# A nanobody against ribonuclease P protein component 4, mutation by mutation

The target is ribonuclease P protein component 4 from Methanococcales, part of the enzyme that trims precursor tRNAs.

Target sequence: MKLKKKFLEKSKKVAEERINILMNLAEKESNSGKTERSKNYVLLGKKIAMRMRMPYPKEWKRRICKNCGSFLIYGKNARVRTKAKNYPHVVITCLECNSITRIPIKTAKK

Starting nanobody: EVQLVESGGGLVQPGGSLRLSCAASGFQIVFNSMSWVRQAPGKGLEWIGRIDIDGNAKYNPSLKSLVTISRDNSKNTLYLQMNSLRAEDTATYYCARNDRDYSDDIEDLDIWGQGTTVTVSS

Co-folded model of the target and the binder:
């Protein structure tokens, strides 16, 4: 069990490296306007995370539109606003499909 | 506007089969795991199963022999095939989008349809 657990940790790190490569490719294609190629890289990354039963890496999770699979380039195909009324949160709007994601700012880390 | 619309419910005799459809709009199901849930009259919600992004399905063990979940990404549609139906399968059937792709928990479903009613009666 201990050796198997350590092997799984290494396999998850390899999966994260693969996801990082795919997300950099998705970003490159999104910046070039090649939306369908970018979405294919996003899909491949999500499939790796699903097979490894791991949450998507935090650094990429917010840069992917959950509704349409677009890789979000803030200021180009996505709008980011902060709202302070009631409680502070970030509003991300995907300009490809007009979906809205709201993220609370108040996390106790860092 | 994100929406899920179930269809294909109705009256069916015991031992019969029925195929339910769930049409999605406002998002593309290819990027999401999708689930089916049911609620019998006067009962709580019962998770039926999930179909993952890679097309693999996981089922409630008590229903596994009776149901098959499939998806047609080109039609943005989720399906539930039910066979050998019994009176206890009478319920409202909902499709839903998973907020967490690998989760079996009903609490991790963020978009729900309005449901379609299946009645199994002689």
């Amino acid at each position: 069990m201990k050796l198997k657990k350590k092997f799984l940790e290494k396999s998850k790190k390899v999966a994260e490296e693969r996801i990082n490569i795919l997300m950099n490719l998705a970003e490159k294609e999104s910046n070039s306007g090649k939306t369908e190629r970018s979405k294919n890289y996003v899909l491949l990354g999500k499939k790796i995370a699903m097979r490894m039963r791991m949450p998507y890496p935090k650094e990429w999770k917010r840069r992917i539109c959950k509704n349409c699979g677009s890789f979000l380039i803030y200021g180009k195909n996505a709008r980011v606003r902060t709202k302070a009324k009631n409680y502070p949160h970030v509003v991300i709007t995907c300009l490809e499909c007009n979906s809205i994601t709201r993220i609370p700012i108040k996390t106790a880390k860092k | 506007e994100v929406q899920l619309v179930e269809s294909g419910g109705g009256l069916v005799q015991p031992g019969g089969s029925l195929r339910l459809s769930c049409a999605a709009s406002g998002f593309q199901i290819v990027f999401n795991s999708m689930s089916w849930v049911r609620q019998a009259p006067g009962k709580g919600l019962e998770w039926i199963g999930r179909i993952d992004i890679d097309g693999n399905a996981k089922y409630n063990p008590s229903l596994k022999s009776l149901v098959t979940i499939s998806r047609d990404n080109s039609k943005n549609t989720l399906y539930l095939q039910m066979n050998s139906l019994r009176a206890e399968d009478t319920a409202t059937y909902y499709c839903a989008r998973n907020d967490r792709d690998y989760s079996d928990d009903i609490e991790d479903l963020d978009i729900w349809g309005q449901g379609t009613t299946v009645t199994v009666s002689s």

All structures here are computational predictions, and all outcomes come from assessing their interfaces rather than from measurement. Residues are numbered sequentially along each chain, without an antibody numbering scheme.

The nanobody sets its three binding loops, the CDRs, against a positively charged helix and nearby loops. In CDR1, Phe27 and Gln28 meet target Asn67, Val30 and Phe31 rest on target Leu43, and Asn32 hydrogen-bonds to target Lys66. In CDR2, Asp52 and Ile53 lie along the helix, while Asp54 pairs with target Arg51. CDR3 brings Arg97 and Asn98 to target Lys66, and Asp101 and Tyr102 to target Met50. This design is our first running best.

## Round 1: Position 33

Here's the takeaway for serine 33 to glycine: predicted binding deteriorates. This CDR1 serine only grazes target Met50, yet the variant cannot be placed confidently. So faint a contact explains little, though glycine's flexibility may unsettle the loop.

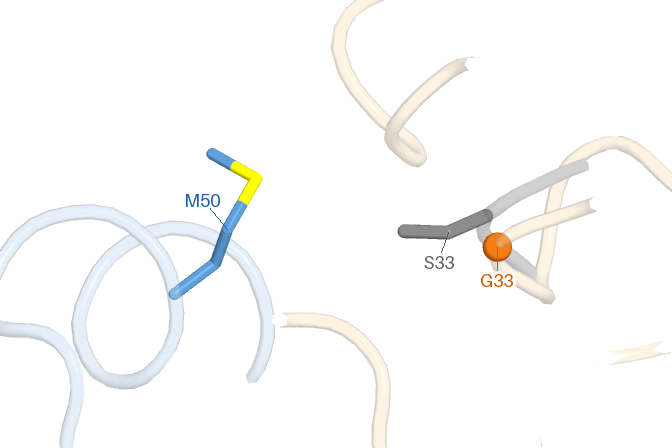
Serine 33 to glycine near target Met50, with the old side chain in gray, the new in orange and target residues in blue. The close-ups each come from a single predicted structure, whose polar contacts are dashed; the description keeps to bonds found in a majority of the models.

## Round 2: Position 101

Scoring aspartate 101 to glycine suggests poorer binding. The CDR3 aspartate forms a salt bridge, a pairing of opposite charges, with target Lys46 and leans on target Met50. Glycine has no side chain for either job, which may be why no reliable pose emerges.

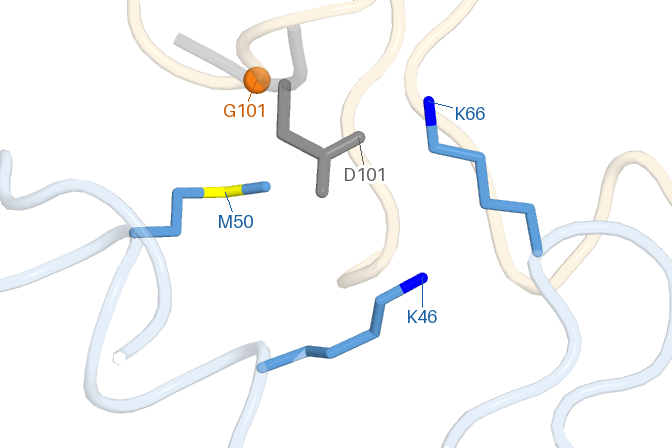
Aspartate 101 to glycine, with target Lys46, Met50 and Lys66.

## Round 3: Position 32

So here's the deal with asparagine 32 to glutamate: the variant is predicted to bind worse. The CDR1 asparagine hydrogen-bonds to both the backbone and side chain of target Lys66, whereas the variant's placement is uncertain. Glutamate complements lysine's charge, but it is longer and cannot donate a hydrogen bond, so it may suit that backbone poorly.

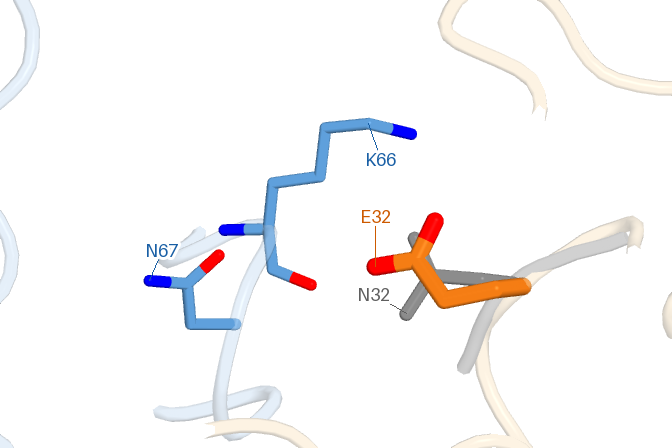
Asparagine 32 to glutamate, overlaid on the earlier pose beside target Lys66 and Asn67.

## Round 4: Positions 26 and 101

Glycine 26 to asparagine and aspartate 101 to glutamine are evaluated together, and they hurt predicted binding. CDR1's Gly26 only brushes target Asn67, while neutral glutamine cannot keep Asp101's salt bridge to target Lys46. Losing that charge would fit round 2, but with two mutations and no dependable pose, the cause stays open.

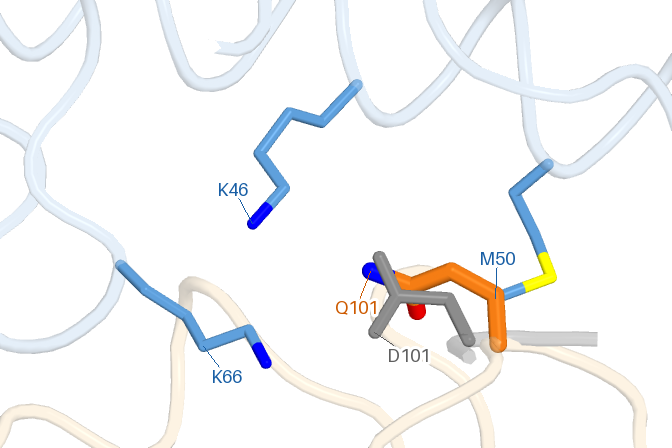
Aspartate 101 to glutamine, with target Lys46, Met50 and Lys66.

## Round 5: Positions 97 and 102

Relative to the running best, arginine 97 to glutamate with tyrosine 102 to leucine makes the modelled interaction weaker. In CDR3, Arg97 sits against the like-charged target Lys66 and hydrogen-bonds to target Asn67, while Tyr102 covers target Met50, Met54 and Pro55. The variant finds no convincing pose. Any relief from repulsion may be outweighed by losing the arginine's contacts, the ring, or both.

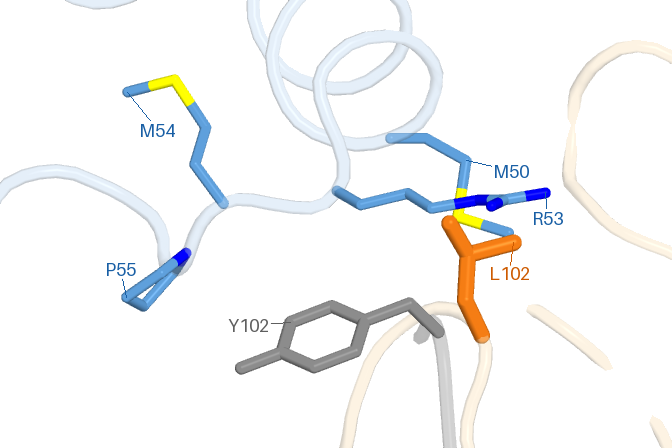
Tyrosine 102 to leucine, overlaid on the earlier pose with target Met50, Arg53, Met54 and Pro55.

## Round 6: Positions 53 and 54

The takeaway for isoleucine 53 to aspartate with aspartate 54 to tyrosine is that predicted binding holds steady. These CDR2 neighbours trade roles. Position 53 goes from resting on target Lys46 and Lys47 to forming salt bridges with target Lys46 and Lys61. Position 54 gives up its bridge to target Arg51 and lies against target Arg53, Met54 and Pro55.

The nanobody shifts, and its Phe31 leaves target Lys39 for Val42, Lys46 and Ile64. Binder Gln28 and Val30 lose their holds on target Asn67 and Leu43. Gains and losses appear to cancel, and the running best stays.

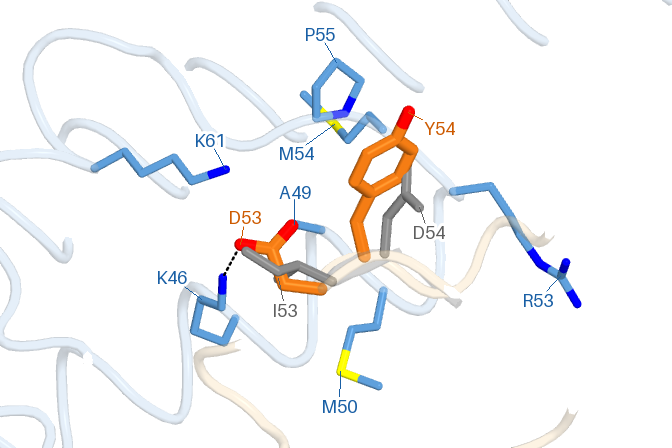
Isoleucine 53 to aspartate and aspartate 54 to tyrosine, with the old binder overlaid on the new pose near target Lys46, Arg53, Met54, Pro55 and Lys61.

## Round 7: Positions 31 and 32

Scoring phenylalanine 31 to leucine with asparagine 32 to glutamate predicts poorer binding. The binder's Phe31 ring spans target Lys39, Leu43, Cys68 and Gly69, and leucine offers less surface. No trustworthy pose results, but the glutamate was already unfavorable alone, so leucine's share is unclear.

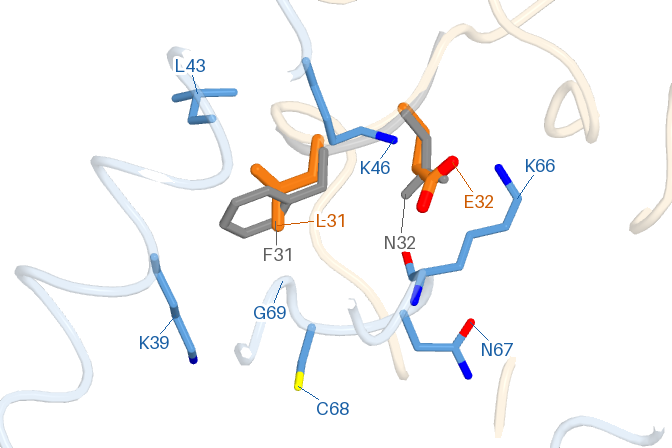
Phenylalanine 31 to leucine and asparagine 32 to glutamate, overlaid on the earlier pose with target Lys39, Leu43, Lys66, Cys68 and Gly69.

## Round 8: Positions 33 and 53

The variant combining serine 33 to valine and isoleucine 53 to arginine is expected to bind worse. Its placement is unresolved. Arginine brings positive charge to where isoleucine lay on target Lys46 and Lys47, so repulsion is plausible, although branched valine could also crowd the space near target Met50.

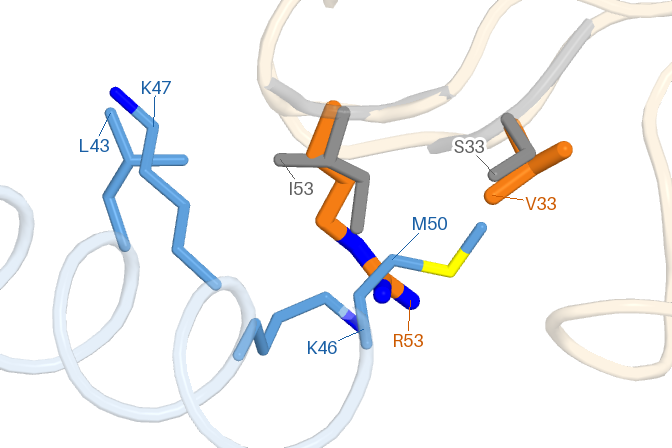
Serine 33 to valine and isoleucine 53 to arginine, overlaid on the earlier pose with target Lys46, Lys47 and Met50.

## Round 9: Positions 33 and 110

Evaluated as a pair, serine 33 to tyrosine and aspartate 110 to methionine hurt computed binding. Binder Ser33 hardly reaches target Met50, and CDR3's Asp110 hardly reaches target Lys66, so the contacts offer little explanation. Added bulk or lost negative charge might account for the variant's uncertain pose.

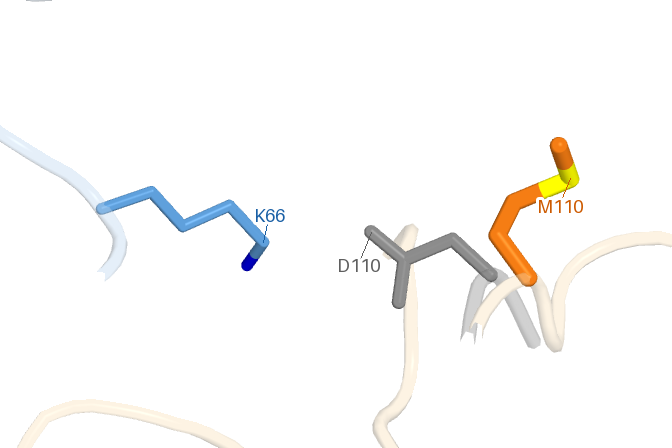
Aspartate 110 to methionine, overlaid on the earlier pose beside target Lys66.

## Round 10: Positions 33 and 101

Against the running best, serine 33 to glycine plus aspartate 101 to glycine weakens the predicted interaction. As with each mutation alone, no secure pose appears. Both side chains near target Met50 are gone, along with the charge that paired with target Lys46.

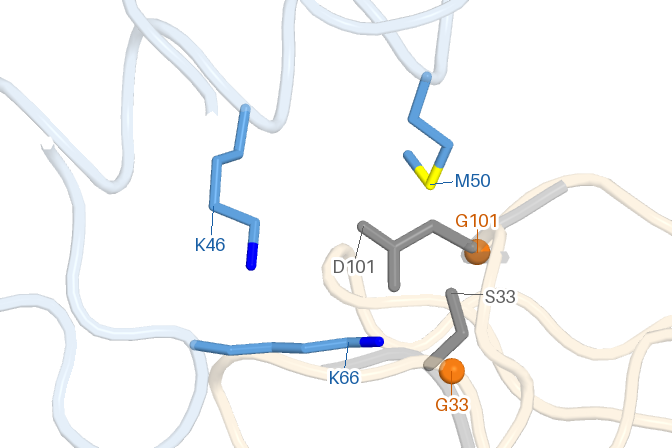
Serine 33 and aspartate 101 to glycine, with target Lys46, Met50 and Lys66.

## Round 11: Position 32

Here's the takeaway for asparagine 32 to histidine: predicted binding improves greatly. Histidine keeps the hydrogen bond to the backbone of target Lys66 and replaces the side-chain bond with packing. Unlike glutamate, it offers both a hydrogen-bond donor and a flat ring, which may be what this site rewards.

Elsewhere, binder Phe31 gains contact with target Lys46, binder Asp54 with target Met50, and the backbone of binder Tyr102 hydrogen-bonds to target Arg53. This variant becomes the running best.

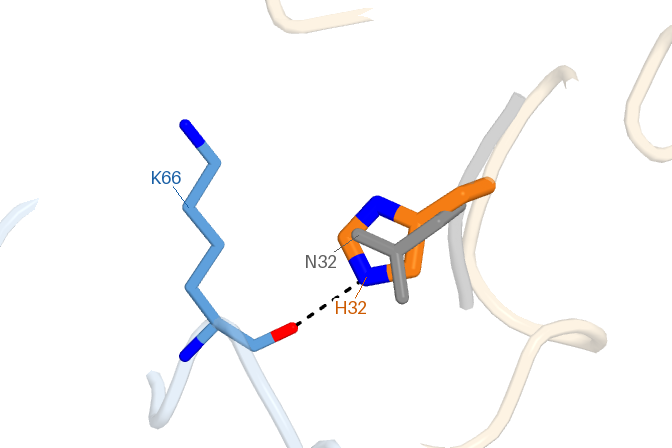
Asparagine 32 to histidine beside target Lys66.

## Round 12: Position 30

Scoring valine 30 to tyrosine suggests poorer binding. The compact CDR1 valine sits against target Leu43, whereas tyrosine only skims Leu43 and Cys68. Binder Phe31 picks up contacts with target Val42, Lys46 and Ile64 but loses Cys68, and binder Arg97 stops resting on target Lys66. The larger side chain seems to disturb its neighbours' fit.

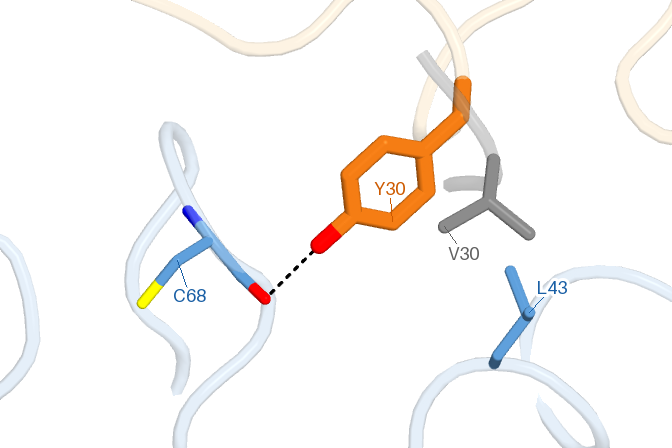
Valine 30 to tyrosine, with target Leu43 and Cys68.

## Round 13: Position 102

So here's the deal with tyrosine 102 to aspartate: it is predicted to bind far worse. In the running best, the tyrosine lies on target Arg53 and Met54, with its backbone bonded to Arg53. The variant has no clear pose, suggesting that a small acid cannot replace a broad ring here, even beside an arginine.

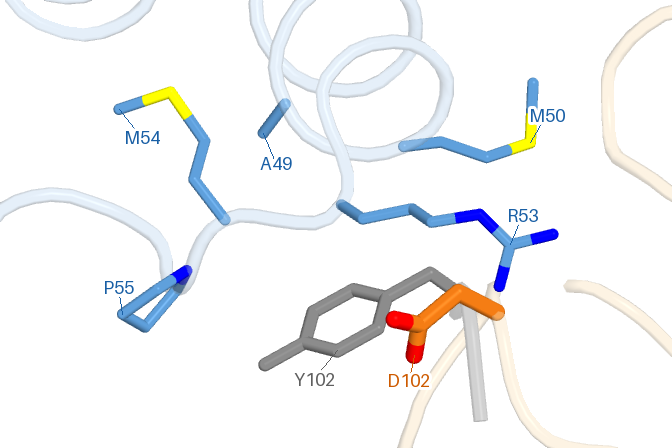
Tyrosine 102 to aspartate, with target Met50, Arg53, Met54 and Pro55.

## Round 14: Position 97

On evaluation, arginine 97 to tyrosine hurts predicted binding severely. Despite its charge, the arginine lies along target Lys66 and hydrogen-bonds to target Asn67. With tyrosine, the nanobody cannot be reliably positioned. Arginine's flexible reach and hydrogen bonding probably outweigh the repulsion, a reading consistent with round 5.

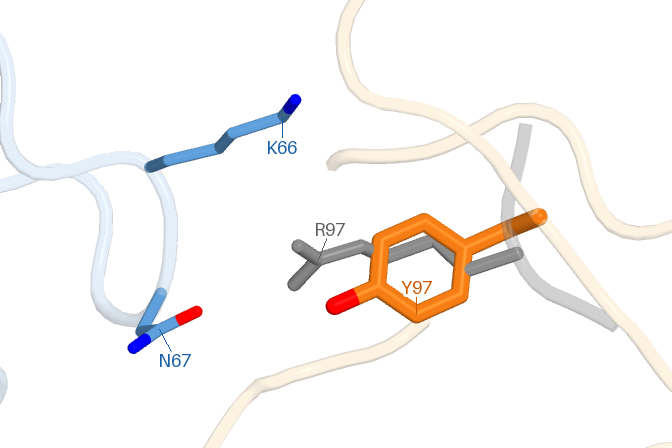
Arginine 97 to tyrosine, overlaid on the earlier pose with target Lys66 and Asn67.

## Round 15: Positions 26 and 105

Relative to the running best, glycine 26 to leucine with aspartate 105 to serine makes the modelled interaction stronger. Leucine, like glycine, only brushes target Asn67, and CDR3 position 105 has no lasting target contact before or after. The contacts do not explain the gain, and neither mutation can take sole credit. Both are carried forward.

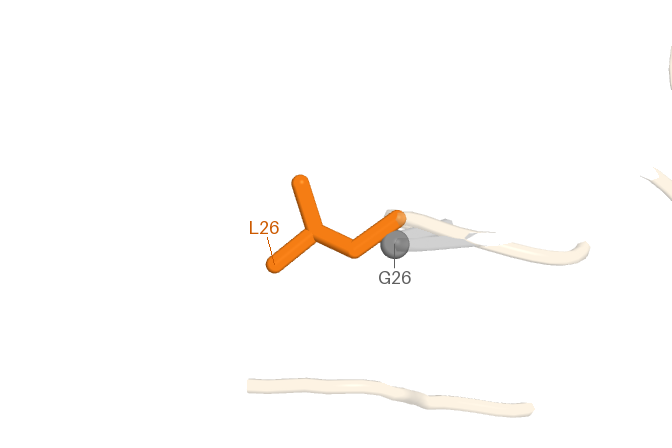
Glycine 26 to leucine, with no target residue close enough to be drawn.

## Round 16: Position 27

The takeaway for phenylalanine 27 to tryptophan is that predicted binding deteriorates sharply. Either CDR1 ring rests on target Asn67, although binder Arg97 loses its packing against target Lys66. That hardly explains so large a drop; perhaps the bigger ring strains the loop.

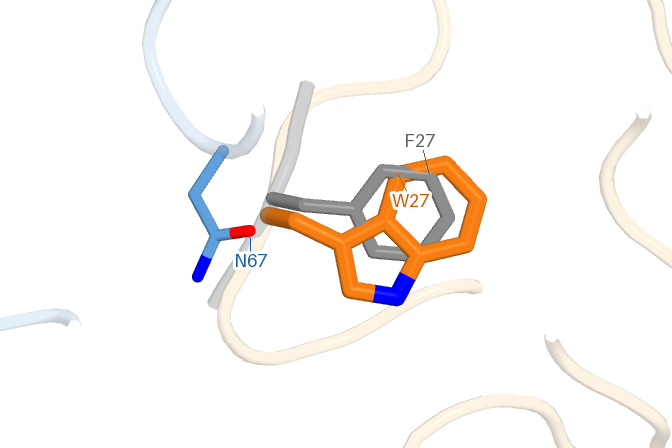
Phenylalanine 27 to tryptophan beside target Asn67.

## Round 17: Position 53

Scoring isoleucine 53 to leucine predicts better binding. Both side chains lie against target Lys46, Lys47 and Met50, where the lysines' hydrocarbon stems can offer a greasy surface. With the partners unchanged, leucine's different branching may simply fit the helix more comfortably. The mutation joins the running best.

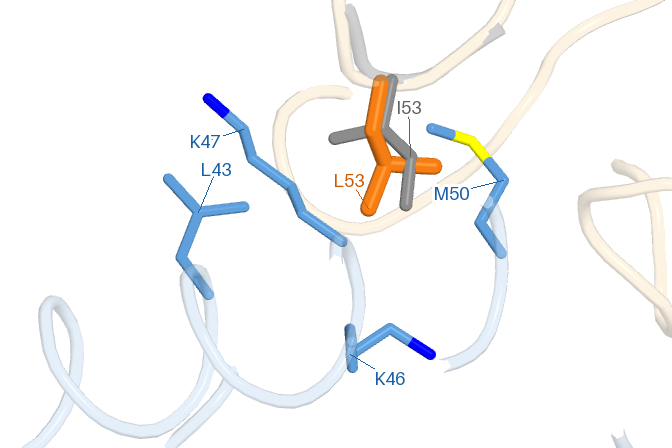
Isoleucine 53 to leucine, with target Leu43, Lys46, Lys47 and Met50.

## Round 18: Position 110

The aspartate 110 to glutamate variant is expected to bind about the same. By now the aspartate forms a salt bridge with target Lys66, and the longer acid preserves it. Binder Phe31 and Arg97 lose their packing on target Lys39 and Lys66, respectively, at little apparent cost. The running best keeps aspartate.

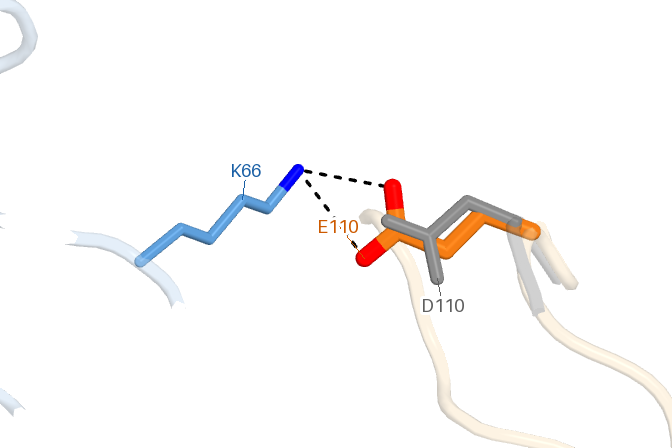
Aspartate 110 to glutamate beside target Lys66.

## Round 19: Position 31

Evaluated alone, phenylalanine 31 to leucine hurts predicted binding. Leucine still touches target Cys68 and Gly69 but loses Lys39, Leu43 and Lys46 on the helix, and binder Val30 also lets go of target Leu43. Spanning loop and helix seems to require the ring's reach.

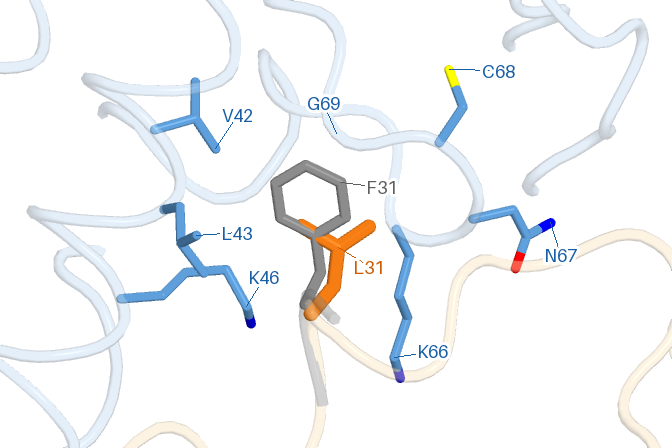
Phenylalanine 31 to leucine, with target Leu43, Lys46, Cys68 and Gly69.

## What this target wants from a binder

The overall best is the round 17 design, carrying glycine 26 to leucine, asparagine 32 to histidine, isoleucine 53 to leucine and aspartate 105 to serine. It is predicted to bind far better than the start, with a confidently modelled interface.

Final sequence: EVQLVESGGGLVQPGGSLRLSCAASLFQIVFHSMSWVRQAPGKGLEWIGRIDLDGNAKYNPSLKSLVTISRDNSKNTLYLQMNSLRAEDTATYYCARNDRDYSDSIEDLDIWGQGTTVTVSS

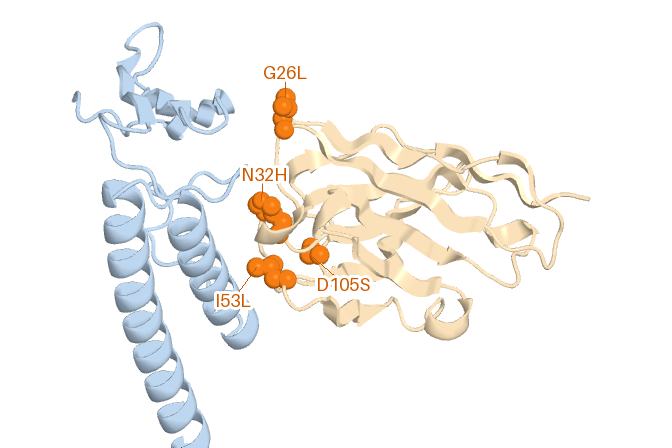
The whole final complex, with the target pale blue, the binder pale orange and side chains that differ from the start as orange spheres.

At the target loop from Lys66 to Gly69, the predictions favor histidine at binder position 32, which both packs and hydrogen-bonds, and arginine at 97 despite the nearby like charge. They also favor phenylalanine at 27 and 31, the latter reaching across to the helix. Along that helix they prefer modest hydrophobic side chains, valine at 30 and leucine at 53, with tyrosine at 102 covering target Arg53 and Met54.

Acids supply the salt bridges in the final model: binder Asp54 pairs with target Lys47 and Arg51, binder Asp101 with target Lys46, and binder Asp99 and Asp110 with target Lys66. Either acid serves at 110. Binder Leu26 and Ser105 are favored as a pair, for unexplained reasons.

The predictions discourage glycine at 33 or 101, extra bulk at 27 or 30, and giving up the ring at 31 or 102. They also discourage adding acids merely because the target is positive: at 32 and 102, shape and hydrogen bonding appear to matter more than charge.